# Fitting a nanobody to a bacterial YokE-like PH domain

How can a binder grip a surface that mixes glycines and small polar residues with a few hydrophobic side chains? The site on this bacterial YokE-like PH domain-containing protein posed that problem across its strands, which were flanked by a phenylalanine-bearing loop and a helix rich in amides and positive charges.

Target sequence: MNEQKLEKQRQNLVERGVLSPDEKLYGSSTINYTEKLVGRIETWNQGGVAIFTDRQVILTKGFSCEYIHIPYSCIKELGKCNQGFFPIGMVITYENRESGEIVTEKISLGKRKKWLQIISEKTGL

Starting nanobody: QVQLQESGGGLVQPGGSLRLSCIASGRTSGLFLMGWFRQVPGKERTFVSGIMLRSGITYYVNSVKGRFTISRDRAKNTVYLQMNSLKPEDTAVYYCAAKDLEILKVYWGQGTQVTVSS

Folding the sequences together gives this model.
Amino acid sequence: MNEQKLEKQRQNLVERGVLSPDEKLYGSSTINYTEKLVGRIETWNQGGVAIFTDRQVILTKGFSCEYIHIPYSCIKELGKCNQGFFPIGMVITYENRESGEIVTEKISLGKRKKWLQIISEKTGL
Amino acid sequence: QVQLQESGGGLVQPGGSLRLSCIASGRTSGLFLMGWFRQVPGKERTFVSGIMLRSGITYYVNSVKGRFTISRDRAKNTVYLQMNSLKPEDTAVYYCAAKDLEILKVYWGQGTQVTVSS
């Protein structure tokens, strides 16, 4: 059941151009960015989705149609953080491939231990 | 597929209030985010407010903070936008939006006109 649902999700993401045809999908999780960016004209929502594959972590923000592709080779630091008293936060420092900028994102998500383990295995961090 | 149906728009004087509703139907179990955008003729749709359906965490554009309140009724697959202290610059077509976790698709409603005028 879960494996069939995961393969359907993978195929849909491939069809939409988010994943490569041979990319393996490990899963996805809703996330919340714990450090708000208070915008000038538009303050985007801080909710999103993280997608975990055999090649990369993909982050989205709110209703944006943009996908932040973070190949494991671009991840420089990986860590834990809290959201208040809750040990559900993850810190990812990566090089943005399009801008070359070093970016640190702090996100909260379910199944943090699972996702940290996957990223650690792929990156050696 | 997901269909979104808005209601609650209308004509109101400055300082007045309106409550918009958006009912989601169809394959709704994958929706994780719903919200409102607005559009003035000749301009792009702009974000107004959003809510994470499971957690209830809410978001607002700065220009509506303190005046607009987004909420949800999970049992009815419905989100609401309570709009208080309306100003003429709030005049726009308001669109409901929903985002799917499974395929990351954004669904849009048909829009409802809000007009704030003397």

Residues are numbered sequentially along each chain, not by an antibody scheme. All structures and effects here were computed, and none was confirmed by experiment.

In the starting model, binder L33, F37, F47, A97, K99 and V106 surrounded target F63. Binder F32, Y59 and L101 lay against the strands, while part of CDR3 reached the helix. Each mutant was made from the best design so far.

## E102V and I103Y

In CDR3, the backbones of E102 and I103 hydrogen-bonded to target Q9 and R16, respectively, and I103 touched target N12. Replacing them with valine and tyrosine was predicted to improve binding, and both changes were carried forward.

Those contacts persisted, and the binder's L101 backbone gained a hydrogen bond to target Q9. The pair may have seated the loop better against the helix.

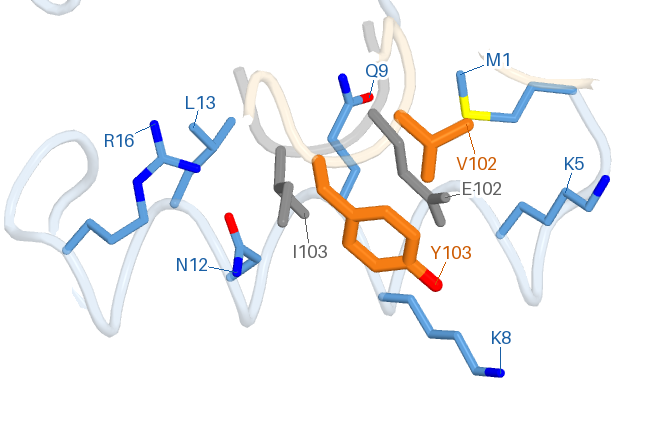
E102V and I103Y near target Q9, N12 and R16, with old side chains gray, new ones orange and target residues blue. The close-ups each come from a single predicted structure, whose polar contacts are dashed; a bond that most other predictions lack is treated as absent in the text.

## F32M

F32 in CDR1 rested on target T30, G48 and V49. Methionine here was predicted to weaken binding greatly and was not kept.

It reached the same residues, while target T30 lost contact with binder L101 and gained it with binder M52. A flat, rigid ring probably covers this strand surface better than a flexible chain.

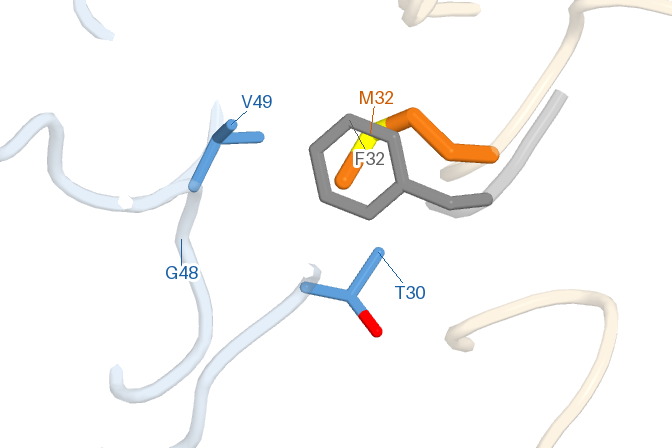
F32M beside target T30, G48 and V49.

## L101K and L104M

Both CDR3 leucines touched target V49, with L101 also on target T30 and L104 on target I51. The double change was predicted to impair binding and was dropped.

M104 extended its reach to target L13, T60 and Y67, but K101 retained only the backbone hydrogen bond to target Q9. Losing nonpolar cover on the strands may have outweighed methionine's added contacts.

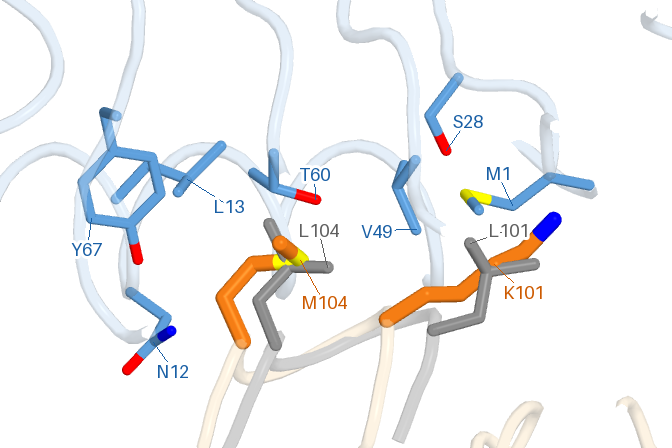
L101K and L104M among target L13, S28, V49, T60 and Y67.

## L33F

In CDR1, L33 lay against G62 and F63 of the target loop. Phenylalanine was predicted to impair binding severely, so leucine stayed.

The mutant could not be placed reliably on the target, leaving no contacts to interpret. The space beside target F63 may be closely matched to leucine's size and shape.

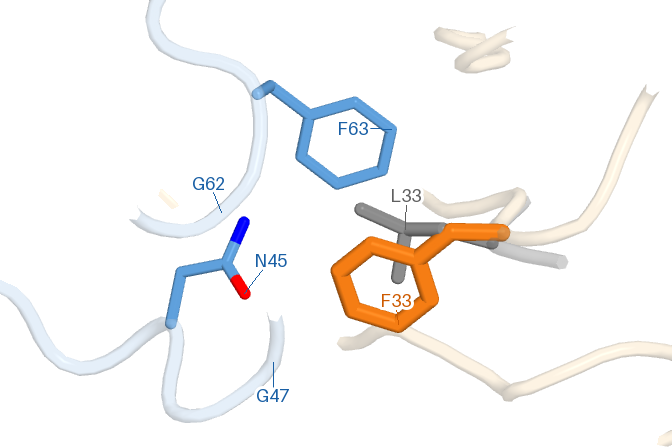
L33F with target N45, G47, G62 and F63.

## V102I and L104F

The backbone of binder V102 hydrogen-bonded to target Q9, and binder L104 touched target V49 and I51. Isoleucine and phenylalanine were predicted to leave binding essentially unchanged and were not adopted.

I102 met target K8 and bonded through its backbone to target N12. F104 lay against target Q9, L13 and I51, with a backbone hydrogen bond to target R16. However, binder L101 left target T30 and V49, so gains on the helix may have been cancelled on the strands.

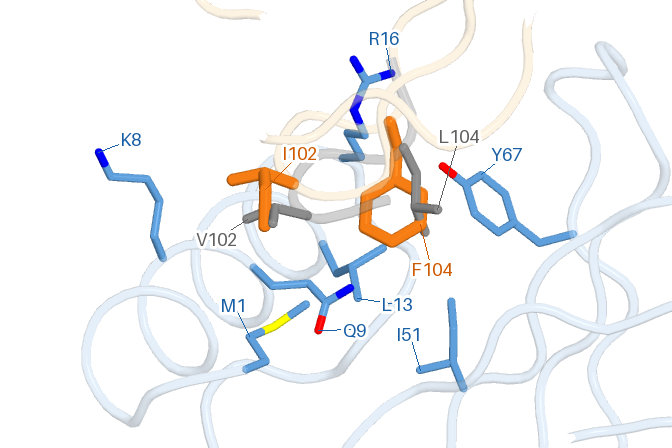
V102I and L104F near target K8, Q9, L13, R16 and I51.

## M52N and I57G

M52 in CDR2 grazed target T30, I31, N32, G47 and G48, and binder I57 just reached target N32. Asparagine and glycine were predicted to weaken binding sharply, and neither was retained.

N52 brushed only target I31 and N32, while G57 made no lasting contact. Binder F47 came off target W44, and binder Y59 off target G47. The original residues may have supported these neighbours, or glycine may have loosened the loop.

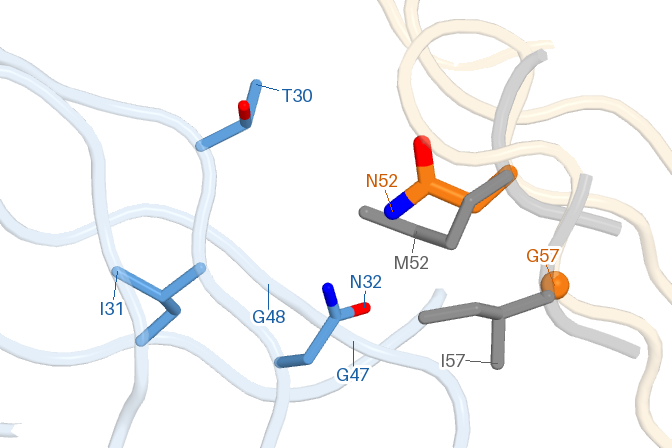
M52N and I57G near target T30, I31, N32, G47 and G48.

## F32L

Leucine replaced the CDR1 ring that covered target T30, G48 and V49. This change was predicted to weaken binding and was set aside.

L32 only skimmed target T30 and V49, and the nanobody shifted. Binder K99 gained contacts with the target loop, but binder L101 and Y103 lost their backbone hydrogen bonds to the helix. As with methionine, hydrophobicity alone seemed a poor substitute for the ring's shape.

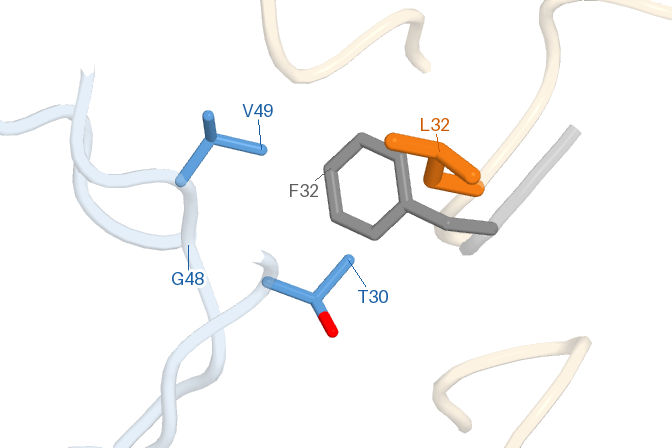
F32L over target T30, G48 and V49.

## L101F

L101 in CDR3 contacted target T30 and V49, with its backbone bonded to target Q9. Phenylalanine was predicted to strengthen binding, and this mutant became the best design so far.

F101 preserved those interactions and added target M1, S28 and S29. The broader ring probably filled space over the small strand residues that leucine had left open.

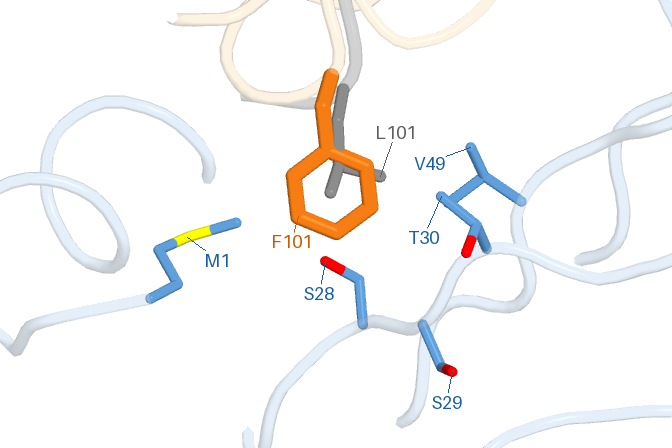
L101F against target M1, S28, S29, T30 and V49.

## L33D, Y59F and A98V

Binder L33 sat against target G62 and F63, and binder A98 grazed that same ring. Y59 in CDR2 hydrogen-bonded to target N32 while resting on target Q46 and G47. Together, the three changes were predicted to impair binding greatly, and none was kept.

D33 only brushed target W44 and F63, F59 only brushed target I41 and W44, and V98 remained marginal. Binder F47 left target F63, and binder K99 lost its hydrogen bond to target S64. A carboxylate in hydrophobic surroundings and the missing tyrosine hydroxyl were both plausible costs, but they could not be separated.

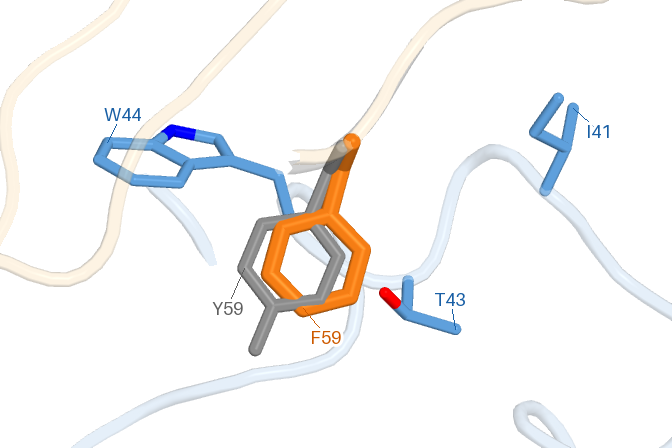
Y59F near target I41, T43 and W44, with the old binder superimposed on the new pose.

## M34F

M34 in CDR1 made only glancing contact with target F63. With phenylalanine there, predicted binding stayed about level, and methionine was retained.

The new ring touched target F63 just as lightly, suggesting that this side chain contributed little to the interface.

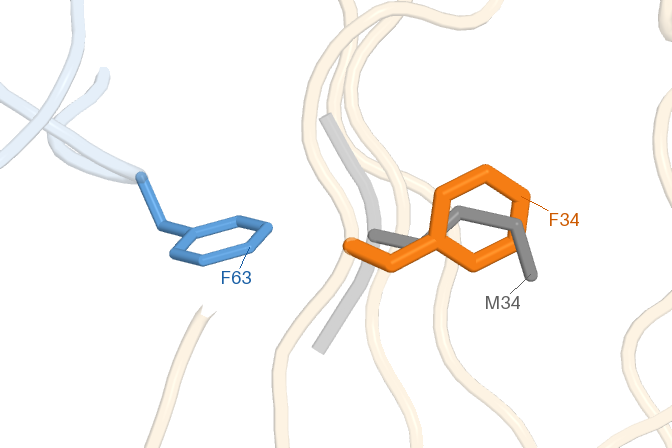
M34F near target F63.

## Y59L, V102A and Y103S

Binder Y59 contacted target N32, Q46 and G47, while the side chains of binder V102 and Y103 rested on target Q9 and N12, respectively. Shrinking all three was predicted to weaken binding, so the best design so far stood.

L59 touched target W44 and Q46 but could not hydrogen-bond to target N32. A102 scarcely reached target Q9, S103 kept only its backbone bond to target R16, and binder F101 lost its bond to target Q9. The cost may have been spread over both strands and helix.

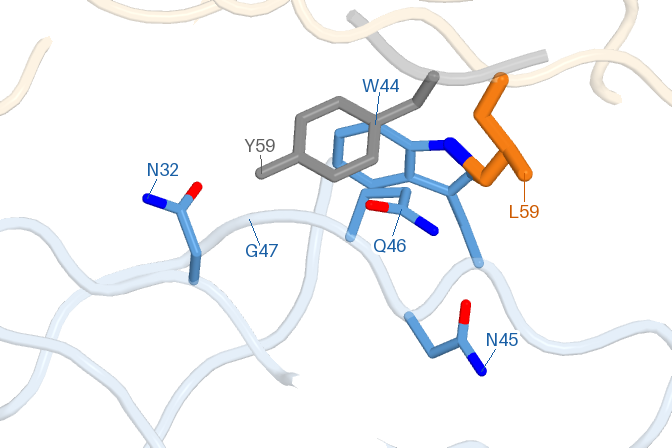
Y59L among target N32, W44, Q46 and G47.

## L33R

Arginine replaced the CDR1 leucine lying against target G62 and F63. It was predicted to weaken binding drastically and was discarded.

No dependable arrangement of the complex emerged. A long, charged side chain probably suits this snug, nonpolar space poorly, in keeping with the earlier results at this position.

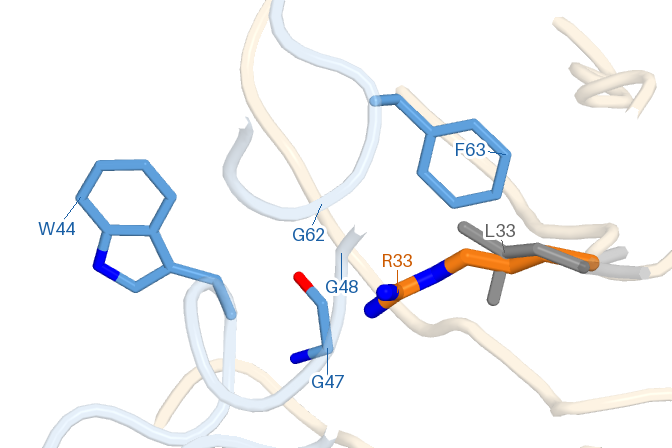
L33R with target W44, G47, G48, G62 and F63.

## F32L and L33I

In CDR1, F32 covered target T30, G48 and V49, and its neighbour L33 met target G62 and F63. Substituting leucine and isoleucine was predicted to impair binding severely, and both original residues stayed.

The position of this mutant on the target was uncertain. F32L alone had cost less in an earlier design, which hinted that even moving the branch point of residue 33 was unfavorable, though the backgrounds differed.

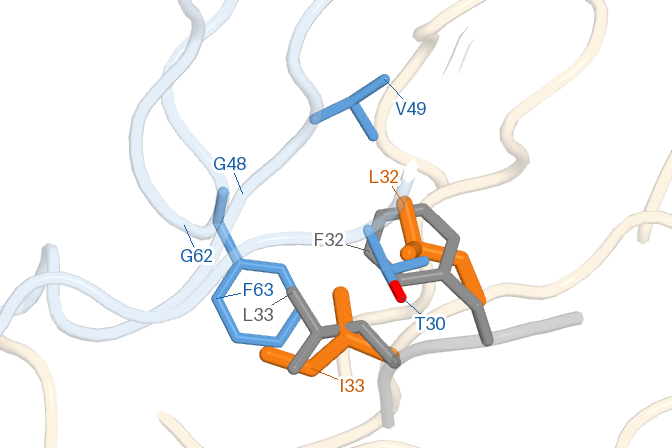
F32L and L33I beside target T30, G48, V49, G62 and F63.

## G35T, F101Y and Y103K

Binder G35 lay at the edge of target F63. Binder F101 spread over target M1, S28, S29, T30 and V49, and binder Y103 contacted target N12 and R16. The triple change was predicted to weaken binding greatly and went no further.

Without a reliable model of the complex, contacts could not explain the result. Threonine may have crowded target F63, or the added hydroxyl at position 101 may have been buried without a partner.

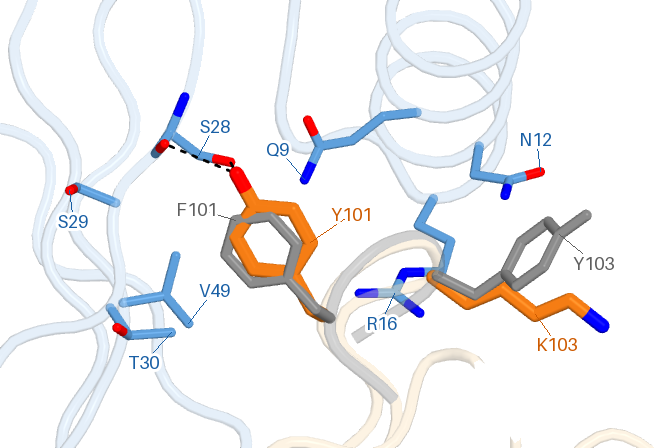
F101Y and Y103K near target N12, R16, S28, T30 and V49.

## G35V and Y59V

Valines replaced binder G35, which just reached target F63, and binder Y59, which engaged target N32, Q46 and G47. This pair was predicted to impair binding sharply and was dropped.

Again the nanobody found no convincing placement. Glycine may leave room for target F63 that a branched side chain would occupy, but loss of the tyrosine could equally have been responsible.

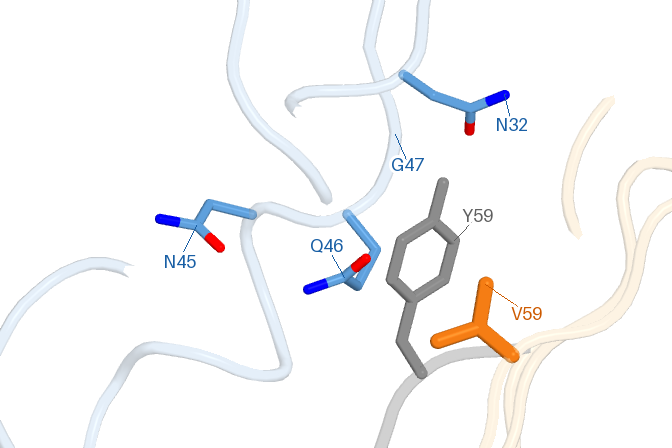
Y59V with target N32, N45, Q46 and G47.

## V102E

V102 in CDR3 rested on target Q9 and hydrogen-bonded to it through the backbone. Restoring the starting glutamate was predicted to weaken binding, so valine remained.

E102 only skimmed target K5, K8 and Q9, forming no salt bridge with either lysine. This single change showed that valine mattered in its own right, probably because its compact shape let the backbone settle close to the helix. Nearby opposite charges did not guarantee a pairing.

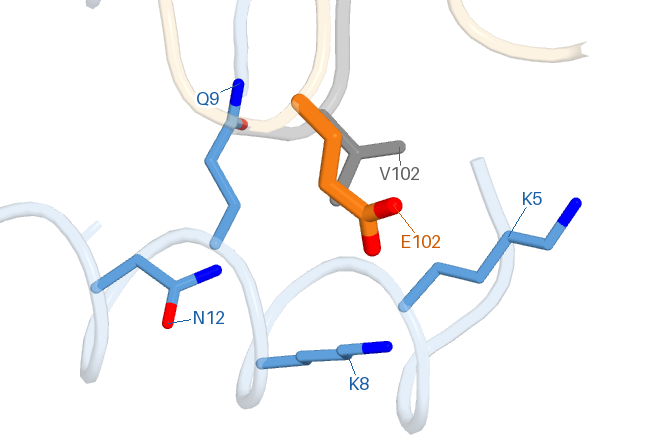
V102E facing target K5, K8, Q9 and N12.

## Y59F and L104Y

Binder Y59 hydrogen-bonded to target N32 and lay on target Q46 and G47, while binder L104 touched target V49. The two changes were predicted to impair binding heavily, and neither was carried forward.

F59 lost the hydrogen bond and rested on target W44 and Q46. Y104 reached target Q9, L13, S28 and I51, hydrogen-bonding to S28 and, through its backbone, to target R16, which lost its bond to binder Y103. The added contacts evidently did not compensate. Every mutant lacking Y59 fared worse, pointing to a role for its hydroxyl, although that residue was never changed alone.

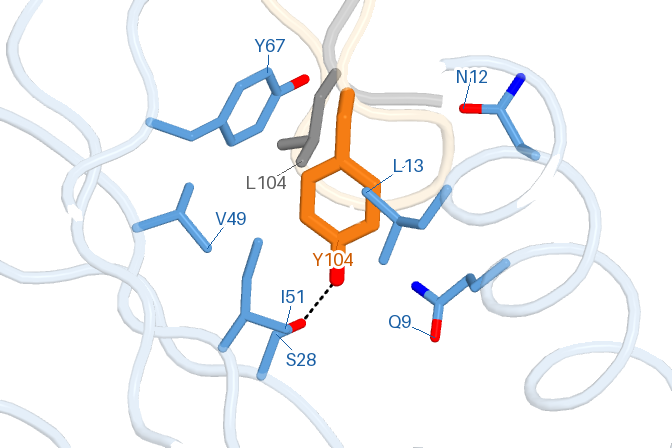
L104Y among target Q9, L13, S28, V49 and I51.

## G30D, K99R and Y103T

G30 in CDR1 had no consistent contact with the target. In CDR3, K99 lay along target F63 and hydrogen-bonded to the backbone of target G62 and S64, while Y103 contacted target N12 and R16. This combination was predicted to improve binding, and all three changes were kept.

D30 formed a salt bridge with target K5, and R99 preserved lysine's interactions. T103 gave up target N12 but held its backbone bond to target R16. Binder V102 gained contact with target K8, while binder F47 left target F63. The new charge pair was a plausible source of the gain, but no mutant isolated it.

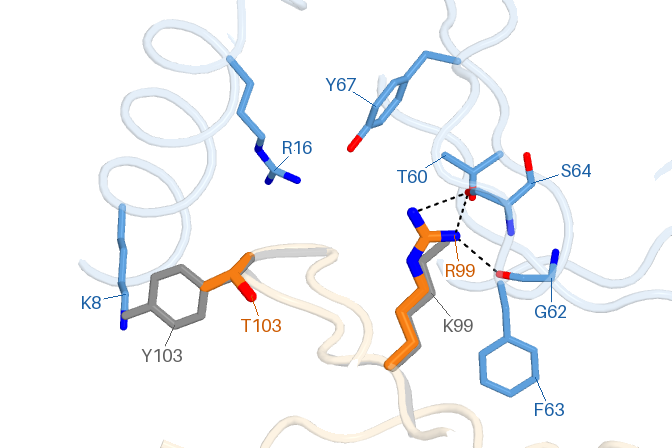
K99R and Y103T near target R16, G62, F63 and S64.

## The design with G30D, K99R, L101F, E102V and I103T

That last mutant was the best overall. Its five changes were together predicted to strengthen binding greatly over the starting nanobody, and its interface was modelled with confidence. One possible repulsion remained, between binder R27 and target K8.

Final nanobody: QVQLQESGGGLVQPGGSLRLSCIASGRTSDLFLMGWFRQVPGKERTFVSGIMLRSGITYYVNSVKGRFTISRDRAKNTVYLQMNSLKPEDTAVYYCAARDFVTLKVYWGQGTQVTVSS

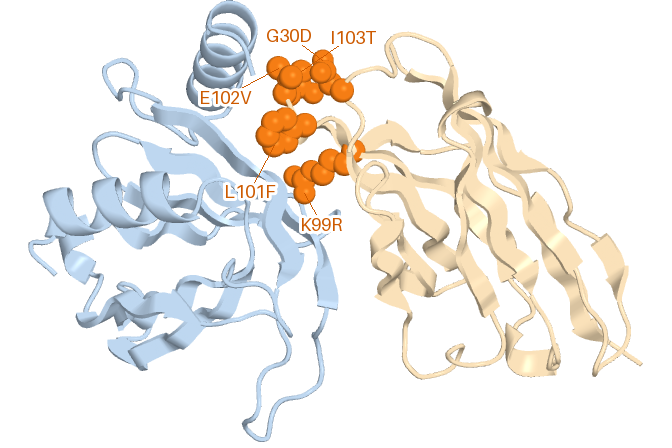
The whole final complex, with the target pale blue, the binder pale orange and the side chains that differ from the start as orange spheres.

## What this target wants from a binder

On the strands, the predictions favored flat aromatic side chains. Phenylalanines at binder positions 32 and 101 covered target T30 and V49, and both outperformed leucine. Tyrosine at 59 lay over target Q46 and G47 and hydrogen-bonded to target N32, though its support came only from combined changes.

Around target F63, the models favored a nonpolar enclosure of binder L33, F37, A97 and V106, with lysine or arginine at 99 bonding to the target loop's backbone. Along the helix, they favored valine at 102 and backbone hydrogen bonds from CDR3 to target Q9 and R16. Position 103 accepted different side chains, and aspartate at 30 offered a partner for target K5.

The predictions argued against bulk or charge at binder position 33, losing the ring at 32 and glutamate at 102. Less directly, they disfavored lysine at 101, branched residues at 35 and trimming 52 and 57 together. Larger residues at 104 added contacts, but no mutant carrying one was predicted to improve binding, so extra contacts alone were a poor guide.